Side-chain replacements in a nanobody against a pRiA4b Orf3-like protein

The target is a plasmid pRiA4b Orf3-like domain-containing protein from Thermodesulfobacteriota.

Target sequence: MAQVIKGVFPETKKTETKKDEKAVPSYVLRVSIAFSDPLIWRRIQVPGESTLAQLHDVIQQSMGWSDSHVHQFLVGKISYEPTMKSTVIRESKRFDEHKYKLFMLEEGMQFMFTYLYGAGEGWEHEITLEEVVLPARELKHPLIIAGERACPPETVGDIHEYQALLAASENPDSTTGNRLQDLAGHPDFDPALFDLEASQKRVSVLR

Starting nanobody, numbered sequentially: QVQLQESGGGLVQAGGSLRLSCAASGNTYFQYSMGWYRQAPGKEREFVAAIFVTNKKYYADSVKGRFTISRDNAKNTVYLQMNSLKPEDTAVYYCASGSGRYWGQGTQVTVSS

Modelled complex:
Amino acid sequence: MAQVIKGVFPETKKTETKKDEKAVPSYVLRVSIAFSDPLIWRRIQVPGESTLAQLHDVIQQSMGWSDSHVHQFLVGKISYEPTMKSTVIRESKRFDEHKYKLFMLEEGMQFMFTYLYGAGEGWEHEITLEEVVLPARELKHPLIIAGERACPPETVGDIHEYQALLAASENPDSTTGNRLQDLAGHPDFDPALFDLEASQKRVSVLR
Amino acid sequence: QVQLQESGGGLVQAGGSLRLSCAASGNTYFQYSMGWYRQAPGKEREFVAAIFVTNKKYYADSVKGRFTISRDNAKNTVYLQMNSLKPEDTAVYYCASGSGRYWGQGTQVTVSS
């Protein structure tokens, strides 16, 4: 393999309503759990003045998770972390996620970037920048625009274990019946359900 | 735009081996999870193998023990080593990002009996 075909990064939609050259935009991001099938995803709109620490909070609330595990962001080859104790990717240059706002990272966000969350093997999220929204419309808090499916219970080890549990729950002969509901901590857990209104309420109280 | 290009497909006898490559282009700082998928004529595309940013690896049951996924981050390339090939492995093989946002054009693998 002597040659790599050069490509064009998928175009990020840019709103043509830009009216204030000094104002910081907001960003529409798609957050997907890698290799989920059917895909588990959220589309969120976040102020450009938000730090990566604040983005972490938005992702946690949009998923309905409890922020009970380590996390980090990988933007290019740079890791952004809340603490010095992240061990998931050690070769990356590491920075404090509280000191970096999204507008400072816009160029890096034009490419796909990663949010890692969980103990051990954890949950990899693929984040893509879909739209830059110019500040003619003031954004007072993050918005949940859309999403699909419930997030896996945090106590499941990784996406492949979750996919196996999901397949088993669909098998009428399975003896593992309520395993997903037990791990989720309530009998009404429905893997196909995304409650946008509840997610927005959790996100709206941030900041 | 990240562009994915598969190579290494071809015709091979049952029991043989092939190594597929998926090269990513477009930027030097892009690290991501990658998967291999395949689609036989008249069938739905199916998952084959995945490698995460953390180097964790997963395989479909139909290929476990025969196929191995690996990655060279310096070359932005993901590999699929396919051993003990069977006629039912005949398909177009695609690489894709973990969310399915980026897909290659595919490479044909044909396993003759």

However plausible, all structures and binding effects here are predicted, not measured.

Trial 1. Binder Lys56, in CDR2, forms a salt bridge with target Glu121. What does K56N do?

Result: The replacement is predicted to be neutral, so the starting design remains the incumbent. Asn56 loses the bridge but still touches Glu121, suggesting that this charge pair alone contributes little.

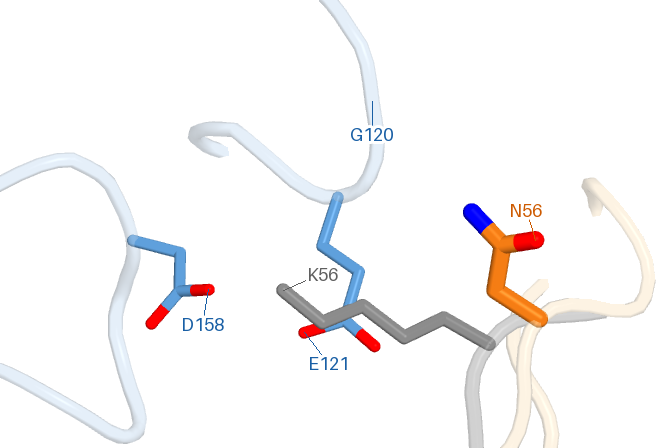
K56N near target Glu121 and Asp158, with the old side chain gray, the new one orange and target residues blue. Here and below, any dashes link polar atoms that lie close in one sampled model; only those that persist from model to model count as bonds in the text.

Trial 2. In CDR1, Tyr32 rests on target Met112, while Tyr29, Phe30 and Gly35 only graze the target. How does Y29R+F30S+Y32S+G35Y fare?

Result: The predicted effect is strongly negative, and no reliable binding pose emerges. Lost aromatic rings or crowding at position 35 could be responsible.

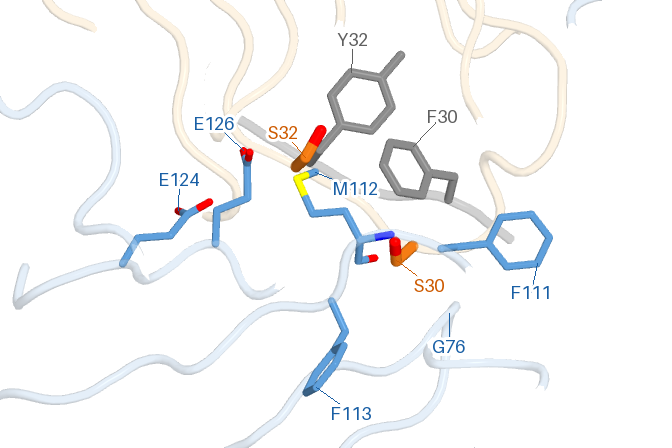
F30S and Y32S laid onto the incumbent's pose, near target Phe111 and Met112.

Trial 3. What if binder Lys56, paired with target Glu121, keeps its charge through K56R?

Result: The predicted effect is positive, and this becomes the incumbent. Arg56 bridges both target Glu121 and Asp158. Its broad guanidinium group probably spans the two acids as neither lysine nor asparagine does.

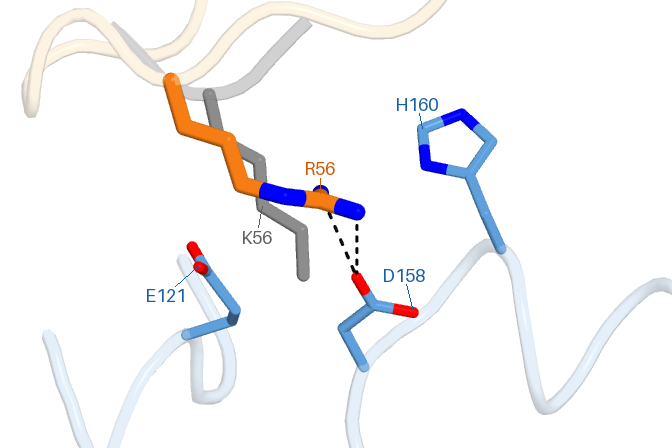
K56R beside target Glu121, Asp158 and His160.

Trial 4. Phe52 in CDR2 lies against target Phe35, Glu124, Ile159 and His160. What follows from F52Y?

Result: It is predicted to be beneficial and is carried forward. Tyr52 keeps the Phe35 and Glu124 packing and hydrogen-bonds to His160. That bond may outweigh losses in the shifted pose, including binder Val53's backbone bond to Glu124.

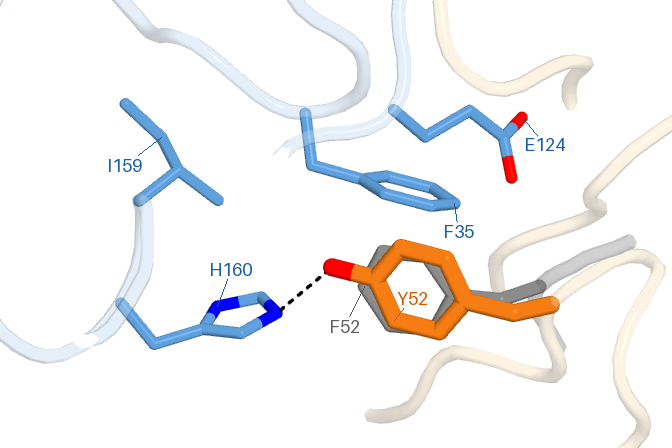
F52Y among target Phe35, Glu124, Ile159 and His160.

Trial 5. Arg101 in CDR3 brushes target Met1, Ala2 and Thr128. Does R101A matter?

Result: The prediction is neutral, and the incumbent stays. Ala101 only skims target Arg30, so neither side chain seems to contribute much.

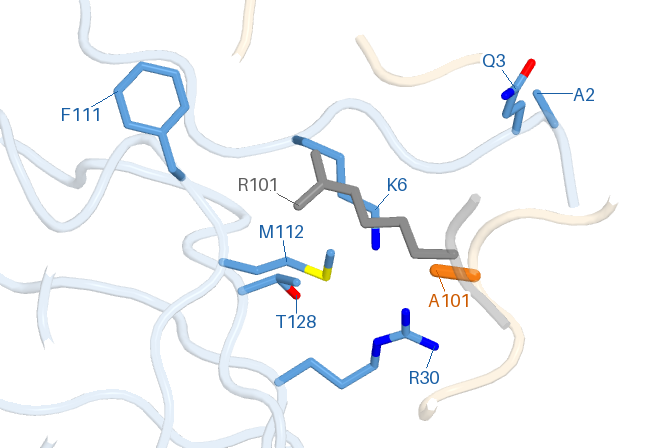
R101A near target Ala2, Arg30 and Thr128.

Trial 6. Binder Gly35 grazes target Phe35. In CDR3, Gly98 makes backbone hydrogen bonds to target Phe35 and Glu126, Ser99 also bonds to Glu126, and Gly100 has no steady partner. What does G35A+G98A+S99Y+G100A do?

Result: The set is predicted to be deleterious. Ala35 and Ala98 press against target Phe35, and Tyr99 reaches target Ser32 through Ala34, but the pose moves and binder Val53 leaves target Leu74. The added bulk may spoil a close fit.

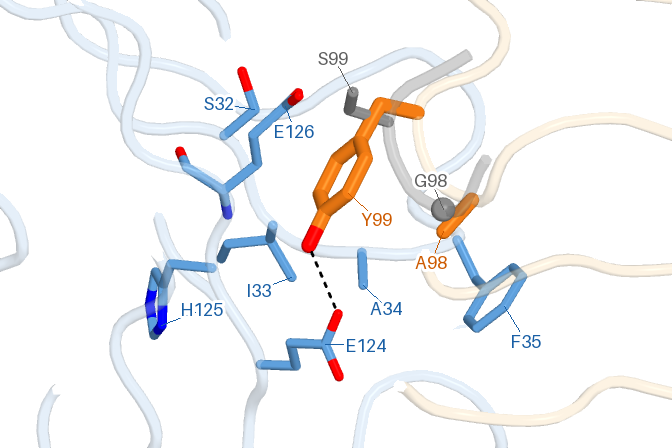
S99Y and G98A near target Ala34, Phe35 and Glu126.

Trial 7. Binder Tyr32 touches target Met112 and the Phe111 backbone. Binder Ser33 and Ser99 hydrogen-bond to target Glu124 and Glu126 respectively, while Tyr29 lacks a steady contact. What about Y29N+Y32V+S33Y+S99G?

Result: A large negative effect is predicted, with no dependable pose. Tyrosine may not fit at position 33, or the lost hydrogen bonds may matter; the causes cannot be separated.

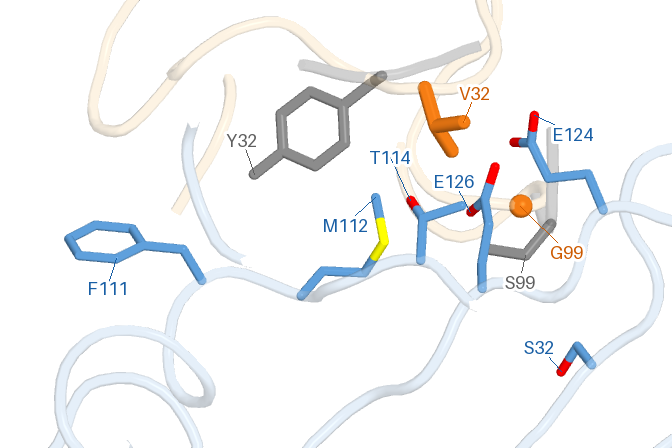
Y32V and S99G laid onto the incumbent's pose, near target Met112 and Glu126.

Trial 8. Binder Tyr32 sits on target Met112 and hydrogen-bonds to the backbone of target Phe111. What happens when Y32F removes its hydroxyl?

Result: The replacement is predicted to be neutral and is not kept. Phe32 retains Met112, and binder Thr54 gains target Val88. The hydrogen bond appears dispensable.

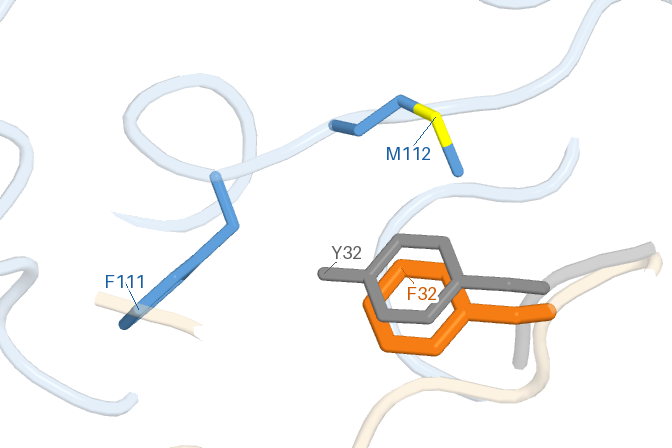
Y32F beside target Phe111 and Met112.

Trial 9. Binder Tyr32 contacts target Met112, and Gly98 bonds to target Phe35. In CDR3, Ser97 and Tyr102 skim target Glu126 and Phe111. How does Y32L+S97K+G98H+Y102F compare?

Result: It is predicted to be strongly deleterious. Leu32 and Lys97 touch Met112, but His98 loses the backbone bond to Phe35, and binder Ser99 loses its backbone bond to Glu126. A displaced CDR3 is a plausible cause.

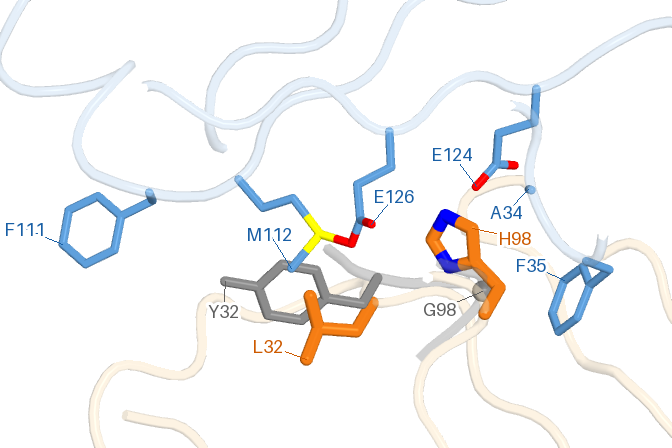
G98H and Y32L near target Phe35, Met112 and Glu126.

Trial 10. Binder Gln31, in CDR1, touches target Gly76, and Ser99 bonds to target Glu126, while Tyr29 and Arg101 make little contact. What does Y29L+Q31I+S99D+R101S bring?

Result: The predicted effect is negligible, leaving the incumbent in place. Ile31 meets target Phe111, while Asp99 puts a like charge beside Glu126. Gains and losses may cancel.

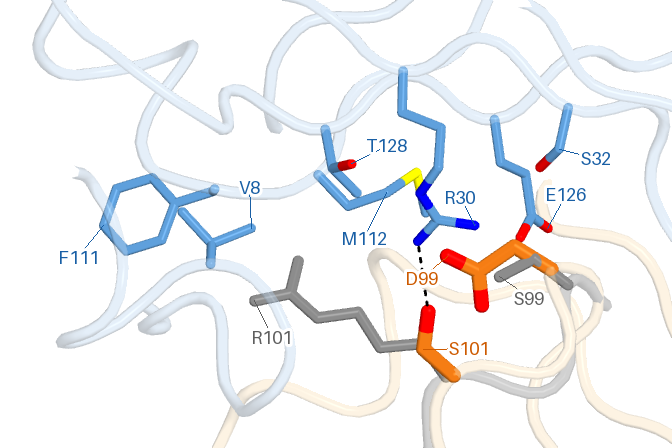
S99D and R101S near target Arg30, Glu126 and Thr128.

Trial 11. Binder Gly35 makes only glancing contact with target Phe35. What does G35L do alone?

Result: The predicted effect is strongly negative. Leu35 packs against Phe35 and the shifted pose adds contacts elsewhere, so contacts do not explain the loss. The nanobody may lack room for leucine here.

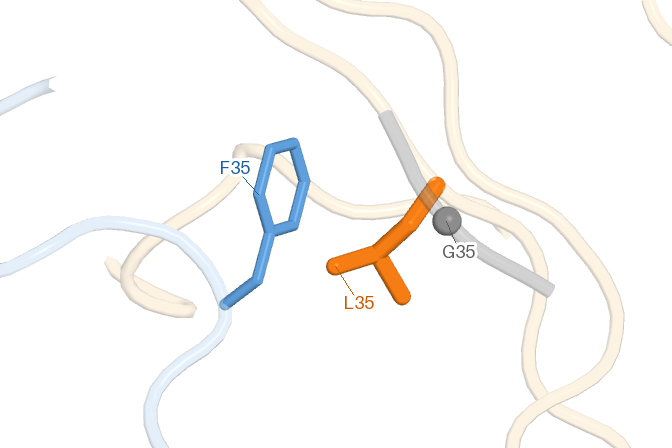
G35L beside target Phe35.

Trial 12. Binder Ser99 hydrogen-bonds to target Glu126 through both backbone and side chain. How does S99R fare next to this acid?

Result: It is predicted to be highly deleterious, although Arg99 forms a salt bridge with Glu126 and bonds to target Thr128. The backbone bond, which Asp99 retained, disappears, so the long side chain may unseat the loop.

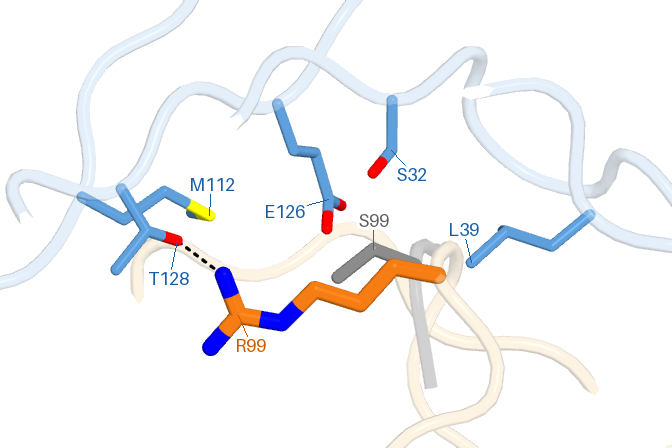
S99R near target Ser32, Glu126 and Thr128.

Trial 13. Binder Tyr32 contacts target Phe111 and Met112, and Ser33 contacts target Phe35 and Glu124, while Gly100 and Arg101 touch little. What follows from Y32R+S33A+G100Y+R101S?

Result: The predicted effect is positive, and all four join the incumbent. Arg32 forms a salt bridge with target Glu126, and Ala33 keeps Phe35 but gives up the Glu124 bond. Tyr100 lies on target Phe35 and Leu39 and bonds to the backbone of target Ser36, while Ser101 bonds to target Arg30. The new charge pair and aromatic packing probably help, but no replacement can be credited alone.

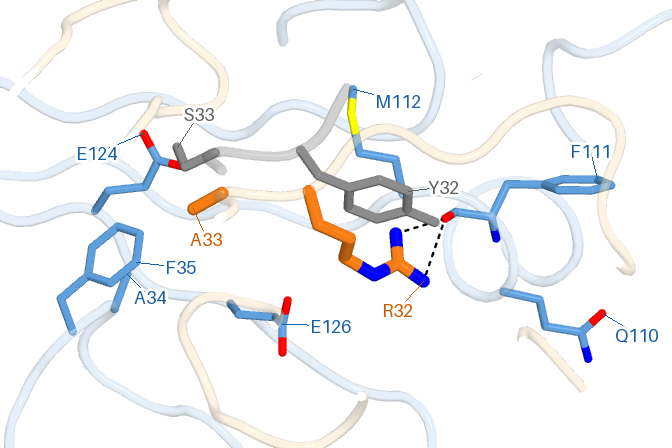
Y32R and S33A near target Phe35, Glu124 and Glu126.

Trial 14. Binder Gly98 bonds backbone to backbone with target Phe35. What does G98L change?

Result: The prediction is strongly negative. Leu98 touches target Glu126, but the backbone bond breaks and binder Tyr29, Gln31 and Arg32 lose packing. As the sets containing alanine and histidine here also suggest, this close approach seems to suit glycine.

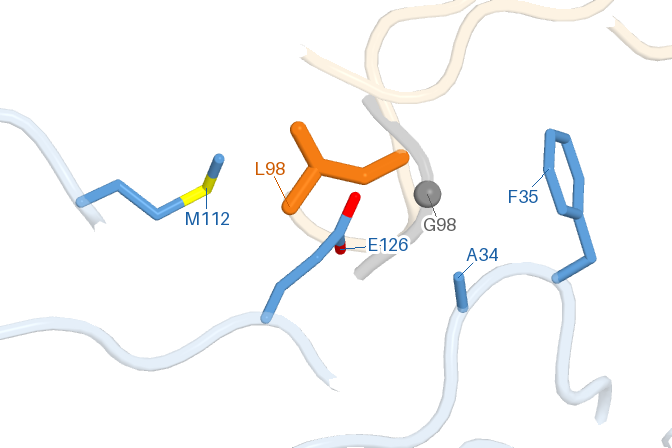
G98L near target Ala34, Phe35 and Glu126.

Trial 15. Binder Tyr29, Gln31, Ala33 and Ser99 touch target Lys77, Met112, Phe35 and Glu126 respectively. How does Y29F+Q31I+A33S+S99D compare?

Result: The set is predicted to be neutral and is not adopted. Phe29 moves to target Phe111, and Ser33 regains its bond to target Glu124. Asp99 pairs with target Arg30, but repulsion from Glu126 may offset that.

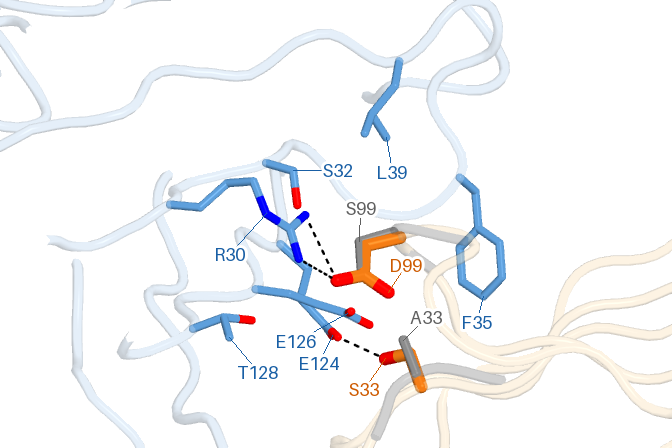
S99D and A33S near target Arg30, Glu124 and Glu126.

Trial 16. Asn27 in CDR1 lightly touches target Phe111. What does the hydrophobic replacement N27I do?

Result: No appreciable effect is predicted, and the incumbent stands. Ile27 only brushes target Gln110 and Phe111, probably burying little surface.

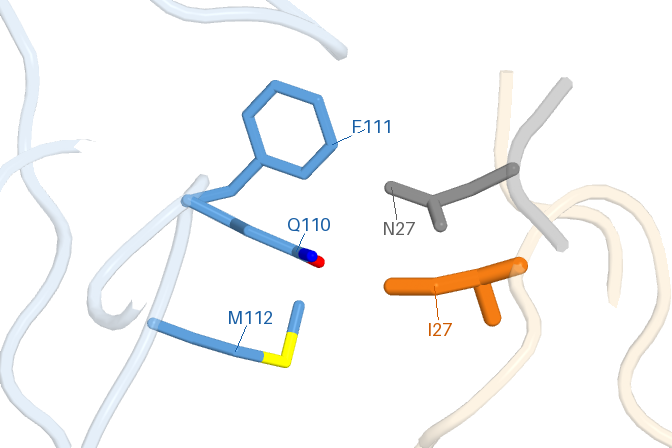
N27I near target Gln110 and Phe111.

Trial 17. With binder Asn27 still grazing target Phe111, what does the longer, flexible side chain of N27M do?

Result: This too is predicted to be neutral, so Asn27 stays. Met27 does settle against Phe111, but packing there apparently adds little.

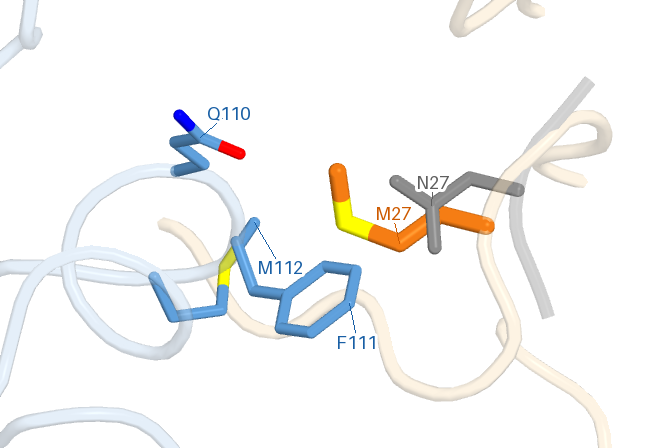
N27M near target Gln110, Phe111 and Met112.

The best design carries Y32R+S33A+F52Y+K56R+G100Y+R101S. Its interface is modelled with confidence, and its predicted advantage over the start is large.

Final sequence: QVQLQESGGGLVQAGGSLRLSCAASGNTYFQRAMGWYRQAPGKEREFVAAIYVTNRKYYADSVKGRFTISRDNAKNTVYLQMNSLKPEDTAVYYCASGSYSYWGQGTQVTVSS

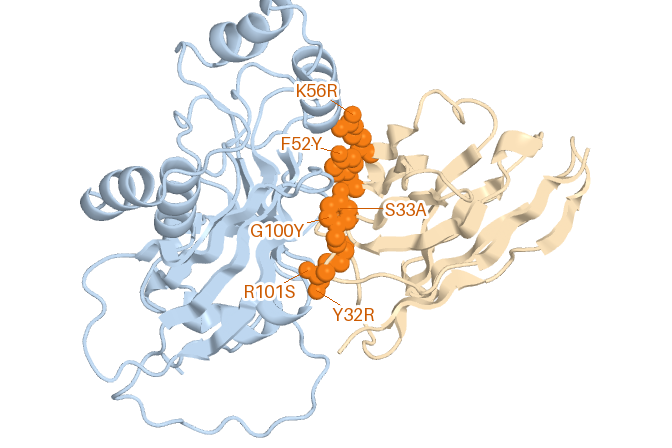
The whole final complex, target pale blue and binder pale orange, with side chains that differ from the start as orange spheres.

The predictions favor a binder that surrounds target Phe35 with small residues, Ala33 and Ala50, and with tyrosines at 52 and 100 that both pack and hydrogen-bond. They favor Arg56 spanning target Glu121 and Asp158, Arg32 facing target Glu126, and small polar residues at 99 and 101 near target Glu126 and Arg30. Among the retained replacements, only those at 52 and 56 have individual support; the other four succeed as a group.

The predictions also favor keeping binder Gly35 and Gly98, along with the latter's backbone bond to target Phe35. They disfavor leucine at either position and arginine at 99, even though each makes new contacts, and they show no reward for extra hydrophobic bulk at binder position 27.